Tuning a helical minibinder against a CopG family protein

The binder covers a long, mostly helical surface of its target, a bacterial ribbon-helix-helix protein of the CopG family. Leucine, valine, isoleucine and phenylalanine make up much of this surface, with a few polar and charged residues among them. The binder, 71 residues long, lays two helices against it.

Target sequence: MEEPTISQRLGRGRIRSSRSRSLGTKITLNEEREIVIAAEREGKSASEWARDVLLREARSTRADALFTEIVATRMLLNLVLKPLATGTVMKPEEFTGVLSTVRTTKRQAATDVMEQYATAEQKER

Starting binder sequence: DLEDLKIVLRLLIRELEKYVKFIEEKLEEGGGISEEFERFTRRHIAFFKASLKWLKNILKKVEEEMEEEEQ

In silico complex, binder last:
Amino acid sequence: MEEPTISQRLGRGRIRSSRSRSLGTKITLNEEREIVIAAEREGKSASEWARDVLLREARSTRADALFTEIVATRMLLNLVLKPLATGTVMKPEEFTGVLSTVRTTKRQAATDVMEQYATAEQKER
Amino acid sequence: DLEDLKIVLRLLIRELEKYVKFIEEKLEEGGGISEEFERFTRRHIAFFKASLKWLKNILKKVEEEMEEEEQ
């Protein structure tokens, strides 16, 4: 009986020097059939399709316009209300600057918030 | 300065109302939104509307205080 080589164990689909980890979960026969059918529609192995879907879901990294605007709205509130809570009254000209700051940073802030939720979900029971 | 505070509160309320309206309209367009993301979005809409109510109450108090100073 021959053991598979390291290359054979790592070489599913194609050789990628950075692919060295696997994830597993138990699925039913029907779930497996659904996955295989979906993968075949895209011309992929079930394993490659699953990787792409999992990465796309994890990398819902483009906060869509909706999520980004929710984060932007929270940023706007925080940036205006924090000084007010400490007794500082922003000038109207400074408010325009706050809007510009929100516009230029909201996408990164949305990405950061999304990553925070992904981390919190990993701690779910 | 109460005048500056009044102006900034009005601007903030106006911008928040625009954001909330946009978020509500996009949520109604729907399509491809998970139930969990819909709940997340509705929770934030509720928070923003409560914030608007609070800000409008503060603006009212600022306006009343400025009327007192005009005497």
């Amino acid at each position: 009986m021959e053991e598979p080589t390291i290359s054979q164990r790592l070489g599913r689909g194609r050789i990628r020097s950075s692919r060295s980890r696997s994830l597993g979960t138990k699925i039913t026969l029907n779930e497996e059939r659904e996955i295989v059918i979906a993968a075949e529609r895209e011309g992929k192995s079930a394993s490659e399709w699953a990787r792409d879907v999992l990465l796309r879901e994890a990398r819902s990294t483009r906060a869509d316009a909706l999520f980004t605007e929710i984060v932007a709205t929270r940023m706007l509130l925080n940036l205006v209300l924090k000084p007010l809570a400490t007794g500082t009254v922003m000038k109207p000209e400074e408010f325009t600057g706050v809007l510009s700051t929100v516009r230029t940073t909201k996408r990164q802030a949305a990405t950061d918030v999304m990553e925070q939720y992904a981390t919190a979900e990993q701690k779910e029971r | 300065d109460l005048e500056d505070l009044k102006i900034v509160l009005r601007l903030l309320i106006r911008e928040l109302e625009k954001y909330v309206k946009f978020i509500e309209e996009k949520l109604e367009e729907g399509g491809g939104i998970s139930e969990e993301f819909e709940r997340f979005t509705r929770r934030h809409i509720a928070f923003f509307k409560a914030s608007l109510k609070w800000l409008k109450n503060i603006l009212k108090k600022v306006e009343e205080e400025m009327e007192e100073e005009e005497q």

Every structure and every effect on binding described here comes from computation, not from measurement. Each trial mutates the reference, meaning the best design so far, and is compared with it. Mutations are always in the binder.

1. Phe48, on the second helix, rests against target Thr73, Arg74 and Leu77. Mutating it to Tyr is predicted to be harmful. The tyrosine forms a hydrogen bond to the backbone of target Ile70 but loses Arg74. The new bond probably does not repay the cost of burying a hydroxyl and disturbing the ring's fit.

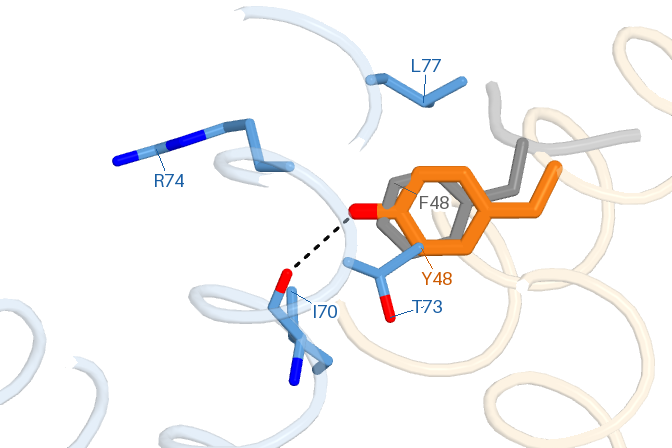
Phe48 to Tyr beside target Ile70, Thr73, Arg74 and Leu77, with the old side chain gray, the new one orange and target residues blue. Here and below, any dashes link polar atoms that lie close in one sampled model; the text follows the consensus of the predictions, so the two can differ.

2. Leu5 to Lys, Phe37 to Tyr and Phe48 to Leu come together. Leu5 touches target Leu84 and Val89, Phe37 touches target Leu66 and Phe67, and Phe48 sits as before. The combination is predicted to be harmful. Lys5 finds no lasting contact, Tyr37 keeps only Phe67, and Leu48 only Thr73. Each site loses nonpolar packing, so none can be blamed alone.

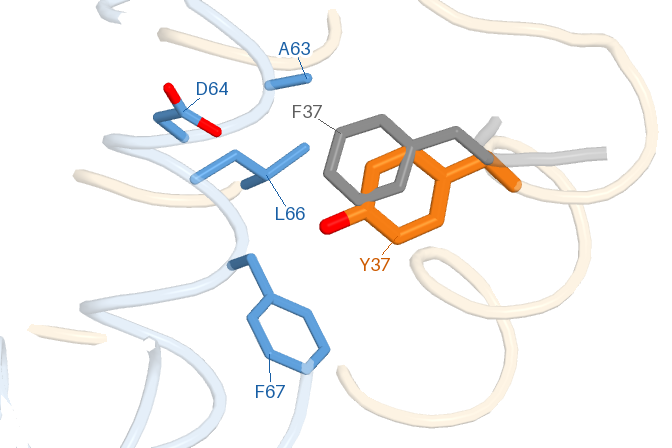
Phe37 to Tyr, with target Ala63, Asp64, Leu66 and Phe67.

3. Ile23 to Trp alters a first-helix residue set among target Leu66, Glu69 and Ile70. It is predicted to be very harmful, and the binder can no longer be placed reliably. The large indole ring likely does not fit the space that isoleucine fills.

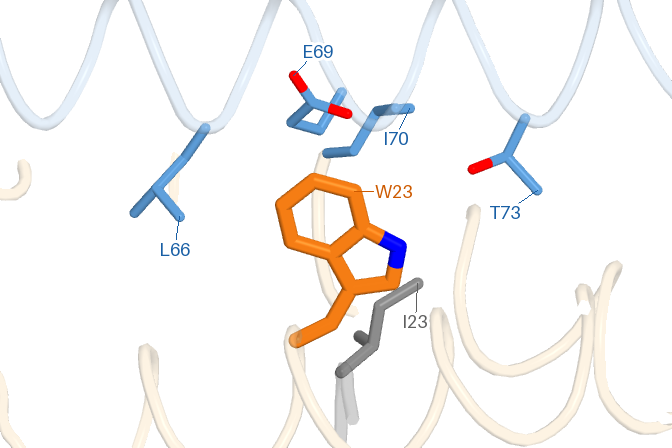
Ile23 to Trp near target Leu66, Glu69 and Ile70.

4. Leu12, also on the first helix, meets target Leu76, Val80 and Phe95. Changing it to Lys is predicted to be severely harmful. No dependable model of the complex emerges, plausibly because a charge would be buried in a hydrophobic patch without a partner.

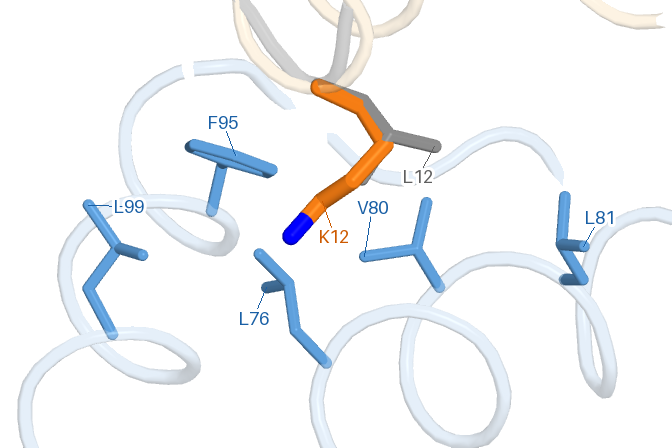
Leu12 to Lys, overlaid on the earlier pose, with target Leu76, Val80 and Phe95.

5. Gly30 to Leu falls in the loop between the helices, where glycine makes no consistent target contact. This mutation is predicted to be helpful, and the variant becomes the reference. Leu30 reaches target Arg62 and Leu66, and binder Lys26 now meets Leu66 too. The added side chain appears to extend nonpolar packing at this end of the interface.

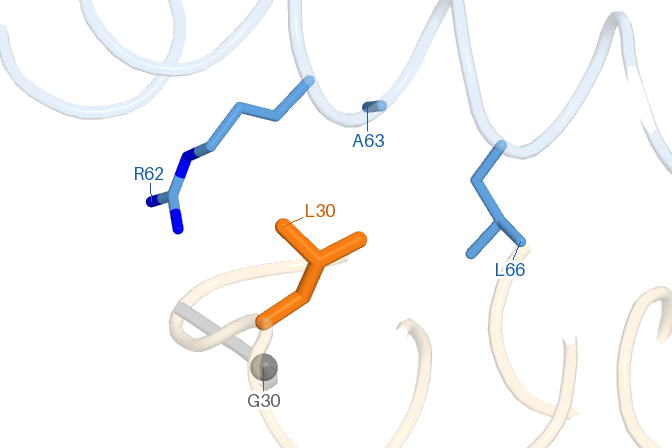
Gly30 to Leu, the old binder overlaid on the new pose, with target Arg62, Ala63 and Leu66.

6. Phe37, which now contacts target Ala63, Leu66 and Phe67, becomes Met. The exchange is predicted to be harmless but offers no clear gain, so it is not kept. Met37 holds Leu66 and Phe67, while binder Thr41 picks up Leu66. A flexible hydrophobic chain seems able to stand in for the ring.

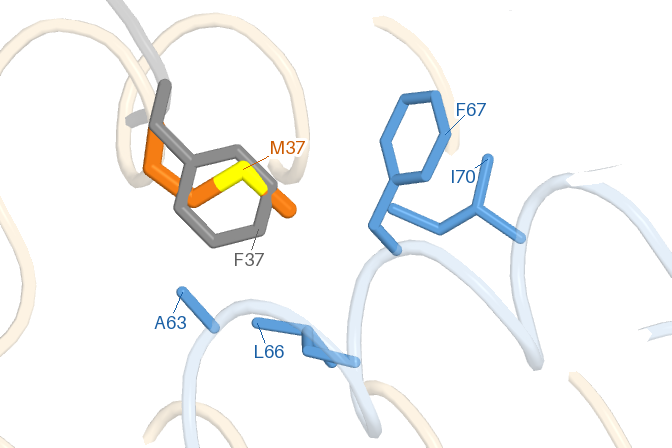
Phe37 to Met against target Ala63, Leu66 and Phe67.

7. This trial combines Asp1 to Ser, Gly31 to Asp and Glu36 to Phe. Asp1 and Gly31 graze target Val89 and Arg59 respectively, and Glu36 lies near the like charge of target Glu121. The set is predicted to be harmless, and the reference stands. Ser1 still grazes Val89, Asp31 has no stable contact, and Phe36 meets target Tyr117. Trading a likely repulsion for packing looks attractive, yet no net benefit appears.

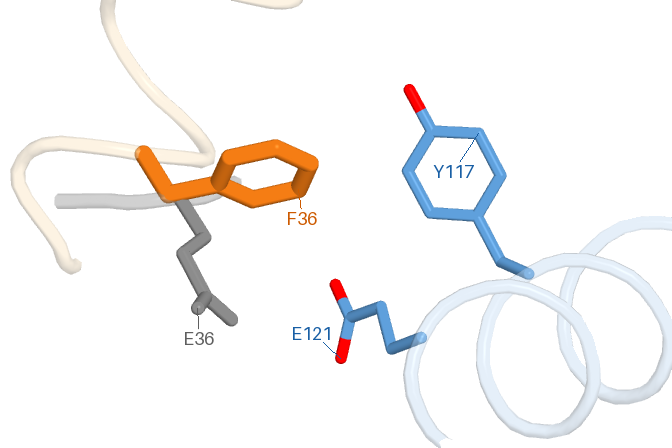
Glu36 to Phe, with target Tyr117 and Glu121.

8. Leu12 to Phe, Tyr19 to Arg and Phe37 to Met are made at once. On the target, Leu12 touches Leu76, Val80, Leu81 and Phe95; Tyr19 touches Ala72, Thr73 and Leu76; and Phe37 touches Ala63, Leu66 and Phe67. Together they are predicted to be helpful, and all three enter the reference. Phe12 adds target Leu77, Arg19 keeps Thr73 and forms a salt bridge with target Glu69, and Met37 retains Leu66 and Phe67. Binder Val8 gains target Lys91 and Phe95, while binder Leu5 loses its partners. The charge pair or fuller packing could explain the gain, but this trial cannot separate them.

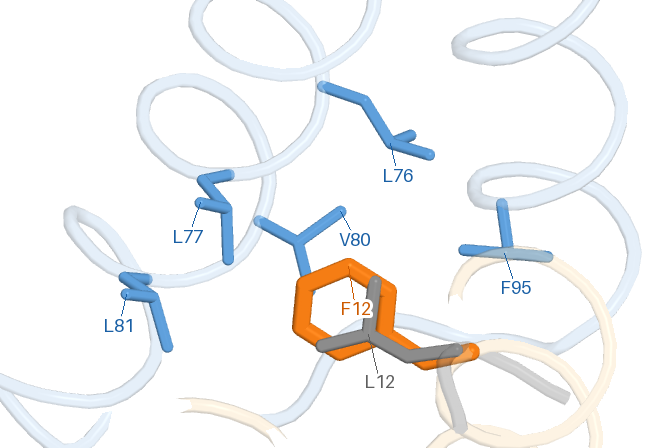
Leu12 to Phe among target Leu76, Leu77, Val80, Leu81 and Phe95.

9. Leu11 touches target Phe95, Glu36 now has no steady partner, and His44 lies against target Ile70 and hydrogen bonds to target Arg74. Mutating Leu11 to Met, Glu36 to Phe and His44 to Ser is predicted to be harmless, and none is retained. Met11 adds target Pro92 and Phe36 reaches target Tyr117, but Ser44 merely brushes Ile70. The gains and losses may cancel.

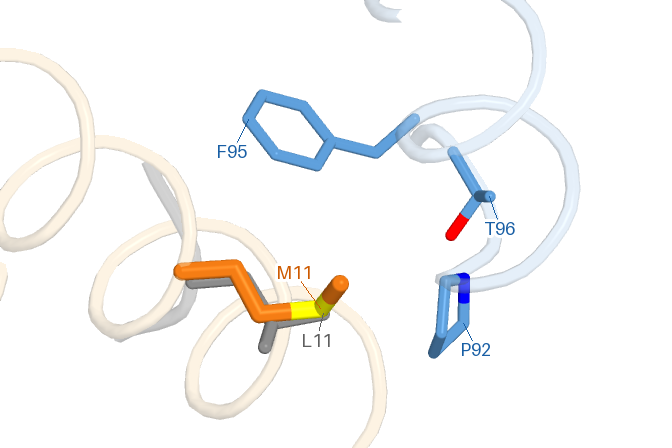
Leu11 to Met near target Pro92, Phe95 and Thr96.

10. Phe12 to Asp is joined by Met37 to Gln and Phe40 to Tyr. Phe12 fills the patch around target Val80, Met37 covers target Leu66 and Phe67, and Phe40 covers target Phe67 and Ile70. The result is predicted to be highly harmful. Asp12 loses target Leu76, Leu77 and Leu81, Gln37 hardly reaches its neighbours, and Tyr40 keeps the old contacts. Placing charged and polar groups on hydrophobic surface is the likely cause.

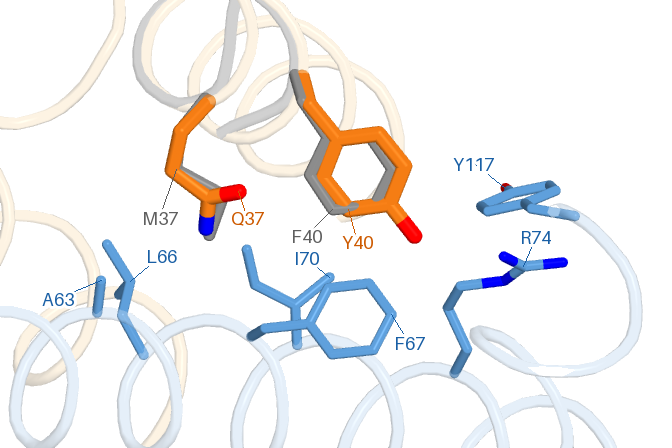
Phe40 to Tyr and Met37 to Gln, with target Leu66, Phe67 and Ile70.

11. Lys6 to Arg changes a first-helix residue with no regular target contact. It is predicted to be harmless and is not adopted. Arginine preserves the charge and likewise stays off the target.

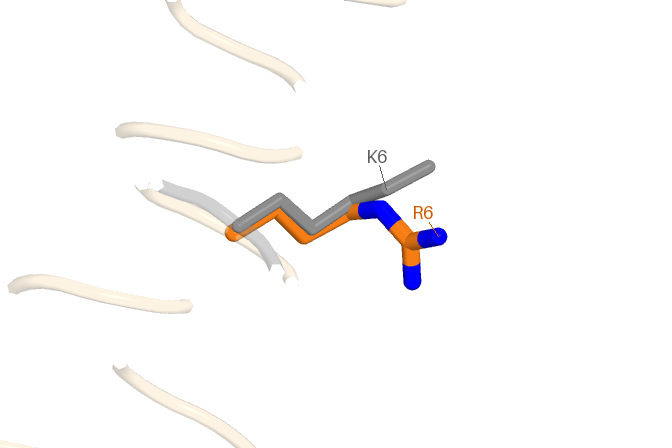
Lys6 to Arg, with no target residue close enough to draw.

12. Phe12 to Asp now comes with Phe22 to Ile and Met37 to Arg. Phe22 leans on target Glu69, and the others sit as in trial 10. This set is predicted to be very harmful. Asp12 holds only target Val80, Ile22 scarcely reaches Glu69, and Arg37 just skims target Ala63 and Phe67. Every variant so far with a charge at position 12 fares badly, which suggests a shared cause, though the other mutations may contribute.

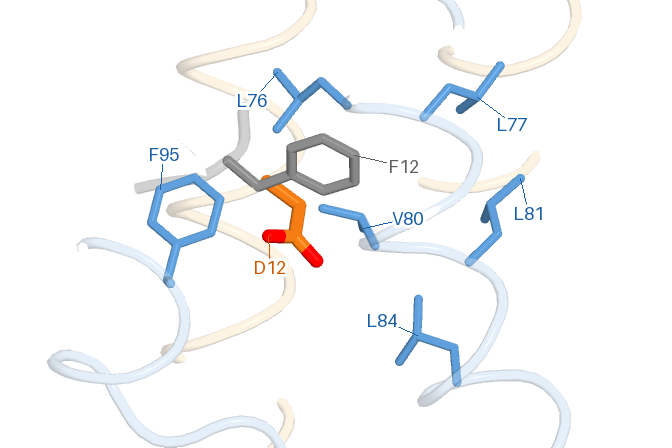
Phe12 to Asp among target Leu76, Leu77, Val80, Leu81 and Phe95.

13. Asp1 to Ser, Ile7 to Thr and Phe47 to Tyr alter residues beside target Val89, Pro92 and Leu77 respectively. The trio is predicted to be harmless, leaving the reference in place. Each new residue keeps its predecessor's partner. These sites may be exposed enough for a hydroxyl to remain in water.

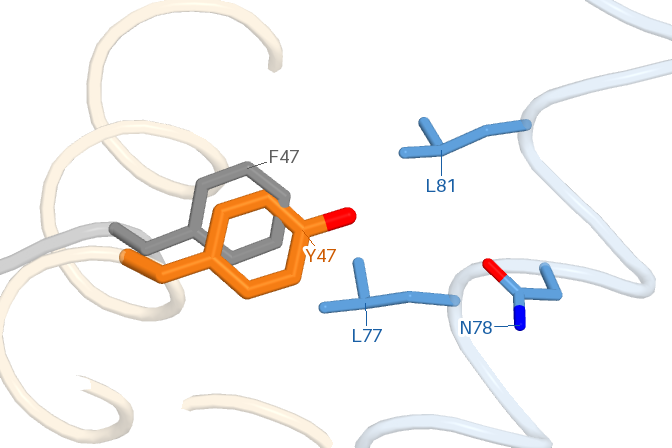
Phe47 to Tyr beside target Leu77, Asn78 and Leu81.

14. Phe47, resting on target Leu77, becomes Glu. The mutation is predicted to be harmless and is not carried forward. Glu47 loses the contact, so this ring apparently contributes little, perhaps because binder Phe12, Leu16 and Phe48 also cover Leu77.

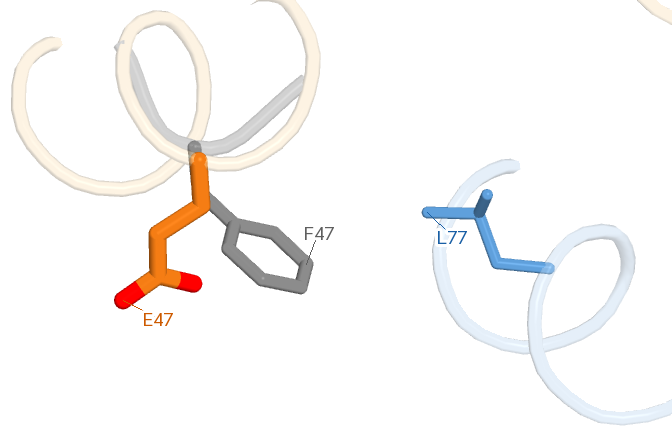
Phe47 to Glu next to target Leu77.

15. Leu11 to Met is tried alone, replacing a side chain that touches target Phe95. It is predicted to be harmless, and Leu11 stays. Methionine again adds target Pro92, showing that an extra contact need not improve predicted binding.

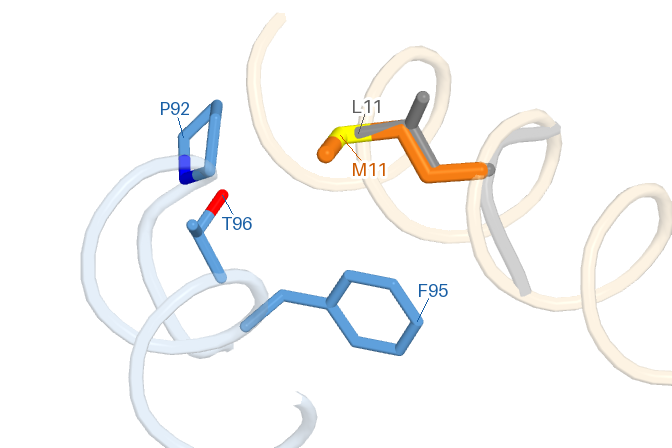
Leu11 to Met, with target Pro92, Phe95 and Thr96.

16. Asp1, at the binder's tip, lightly brushes target Val89. On its own, Asp1 to Ser is predicted to be harmless and is not kept. Serine makes the same faint contact, probably too peripheral to matter.

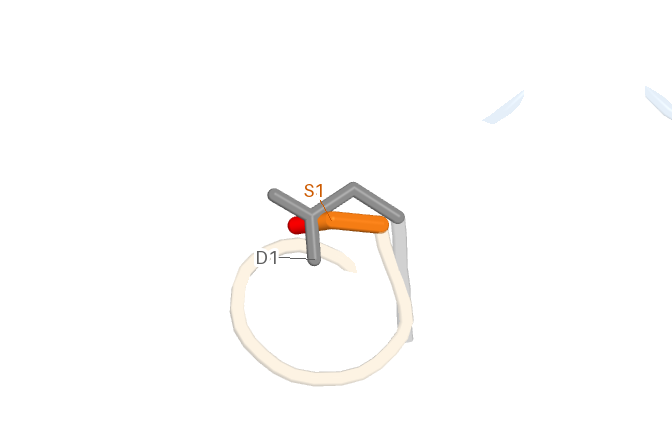
Asp1 to Ser, with no target residue near enough to show.

17. Glu70 to Ala removes a charge from the end of the second helix, where there is no lasting target contact. The change is predicted to be harmless, and the reference is unaltered. Alanine finds no partner either, consistent with a site outside the interface.

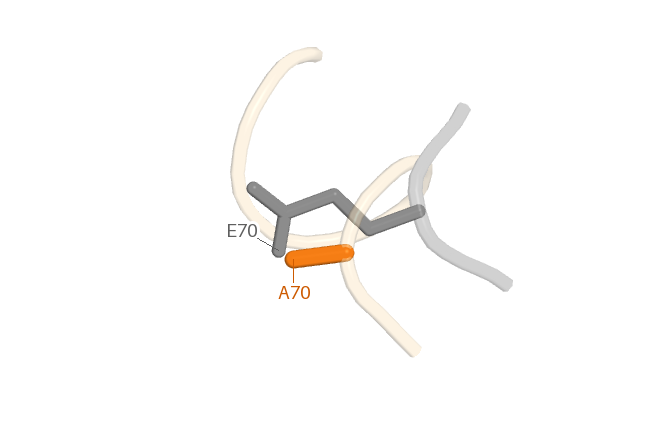
Glu70 to Ala, with no target residue in drawing range.

18. Phe12, in contact with target Leu76, Leu77, Val80, Leu81 and Phe95, returns to Leu. The reversal is predicted to be harmless, and the reference keeps Phe12. Leucine reaches the same residues, so the ring seems dispensable. Since Phe37 to Met was also neutral alone, Arg19 is the likeliest source of the gain in trial 8, although it has not been tested singly.

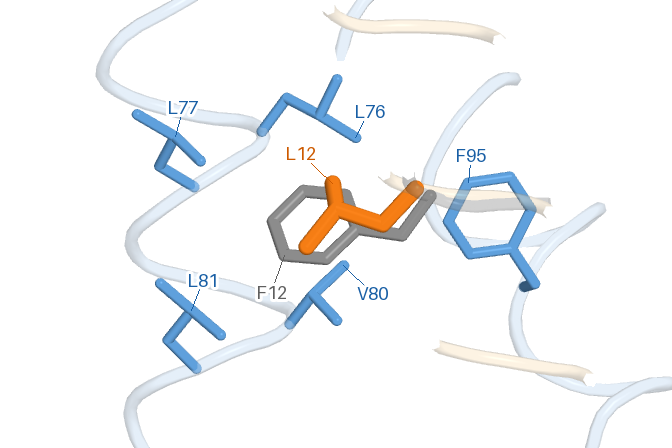
Phe12 to Leu among target Leu76, Leu77, Val80, Leu81 and Phe95.

19. Ile7 to Thr, Phe12 to Leu and Phe47 to Tyr are combined, at residues touching target Pro92, the Val80 patch and Leu77 respectively. Jointly they are predicted to be harmless, and none is adopted. Thr7 and Tyr47 keep their partners, while Leu12 holds the patch except for target Leu81. Enough hydrophobic packing presumably survives.

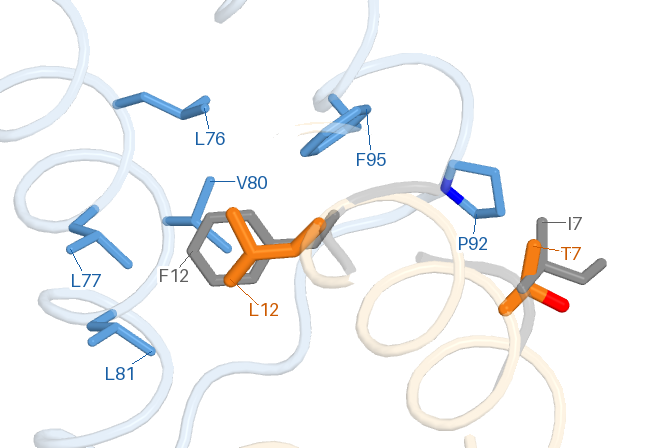
Phe12 to Leu and Ile7 to Thr, with target Leu76, Val80, Pro92 and Phe95.

The best design is the reference from trial 8, carrying Leu12 to Phe, Tyr19 to Arg, Gly30 to Leu and Phe37 to Met. Its interface is modelled with confidence, and its predicted binding is far better than that of the starting design.

Final binder sequence: DLEDLKIVLRLFIRELEKRVKFIEEKLEELGGISEEMERFTRRHIAFFKASLKWLKNILKKVEEEMEEEEQ

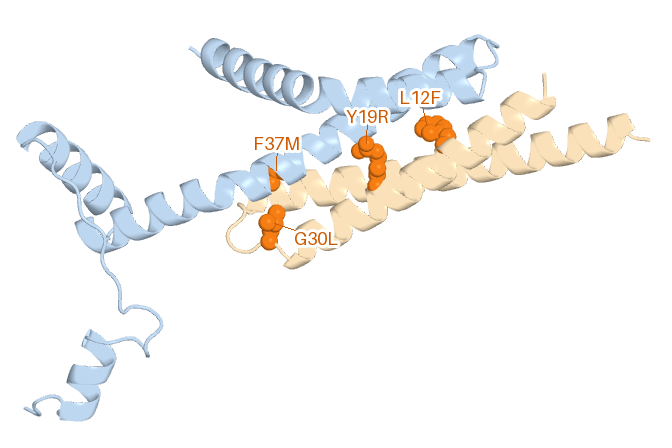
The whole final complex, with the target pale blue, the binder pale orange and side chains that differ from the start as orange spheres.

Against this target, the predictions favor a hydrophobic face spanning both binder helices. Position 12 suits Leu or Phe, set into the patch around target Leu76, Val80 and Phe95. Position 23 prefers Ile to the much bulkier Trp, position 48 prefers Phe to Tyr, and position 37 accepts Phe or Met over target Leu66 and Phe67. Leu at loop position 30 extends this face to target Arg62 and Leu66. Arg at position 19, paired with target Glu69, also appears favored, on indirect evidence.

The predictions argue most strongly against charge at position 12 and excess bulk at position 23. Polar or charged residues at position 37 are suspect too, though they appear only alongside other mutations. Binder positions 1, 6, 7, 11, 47 and 70 tolerate the substitutions tried, but give no predicted gain.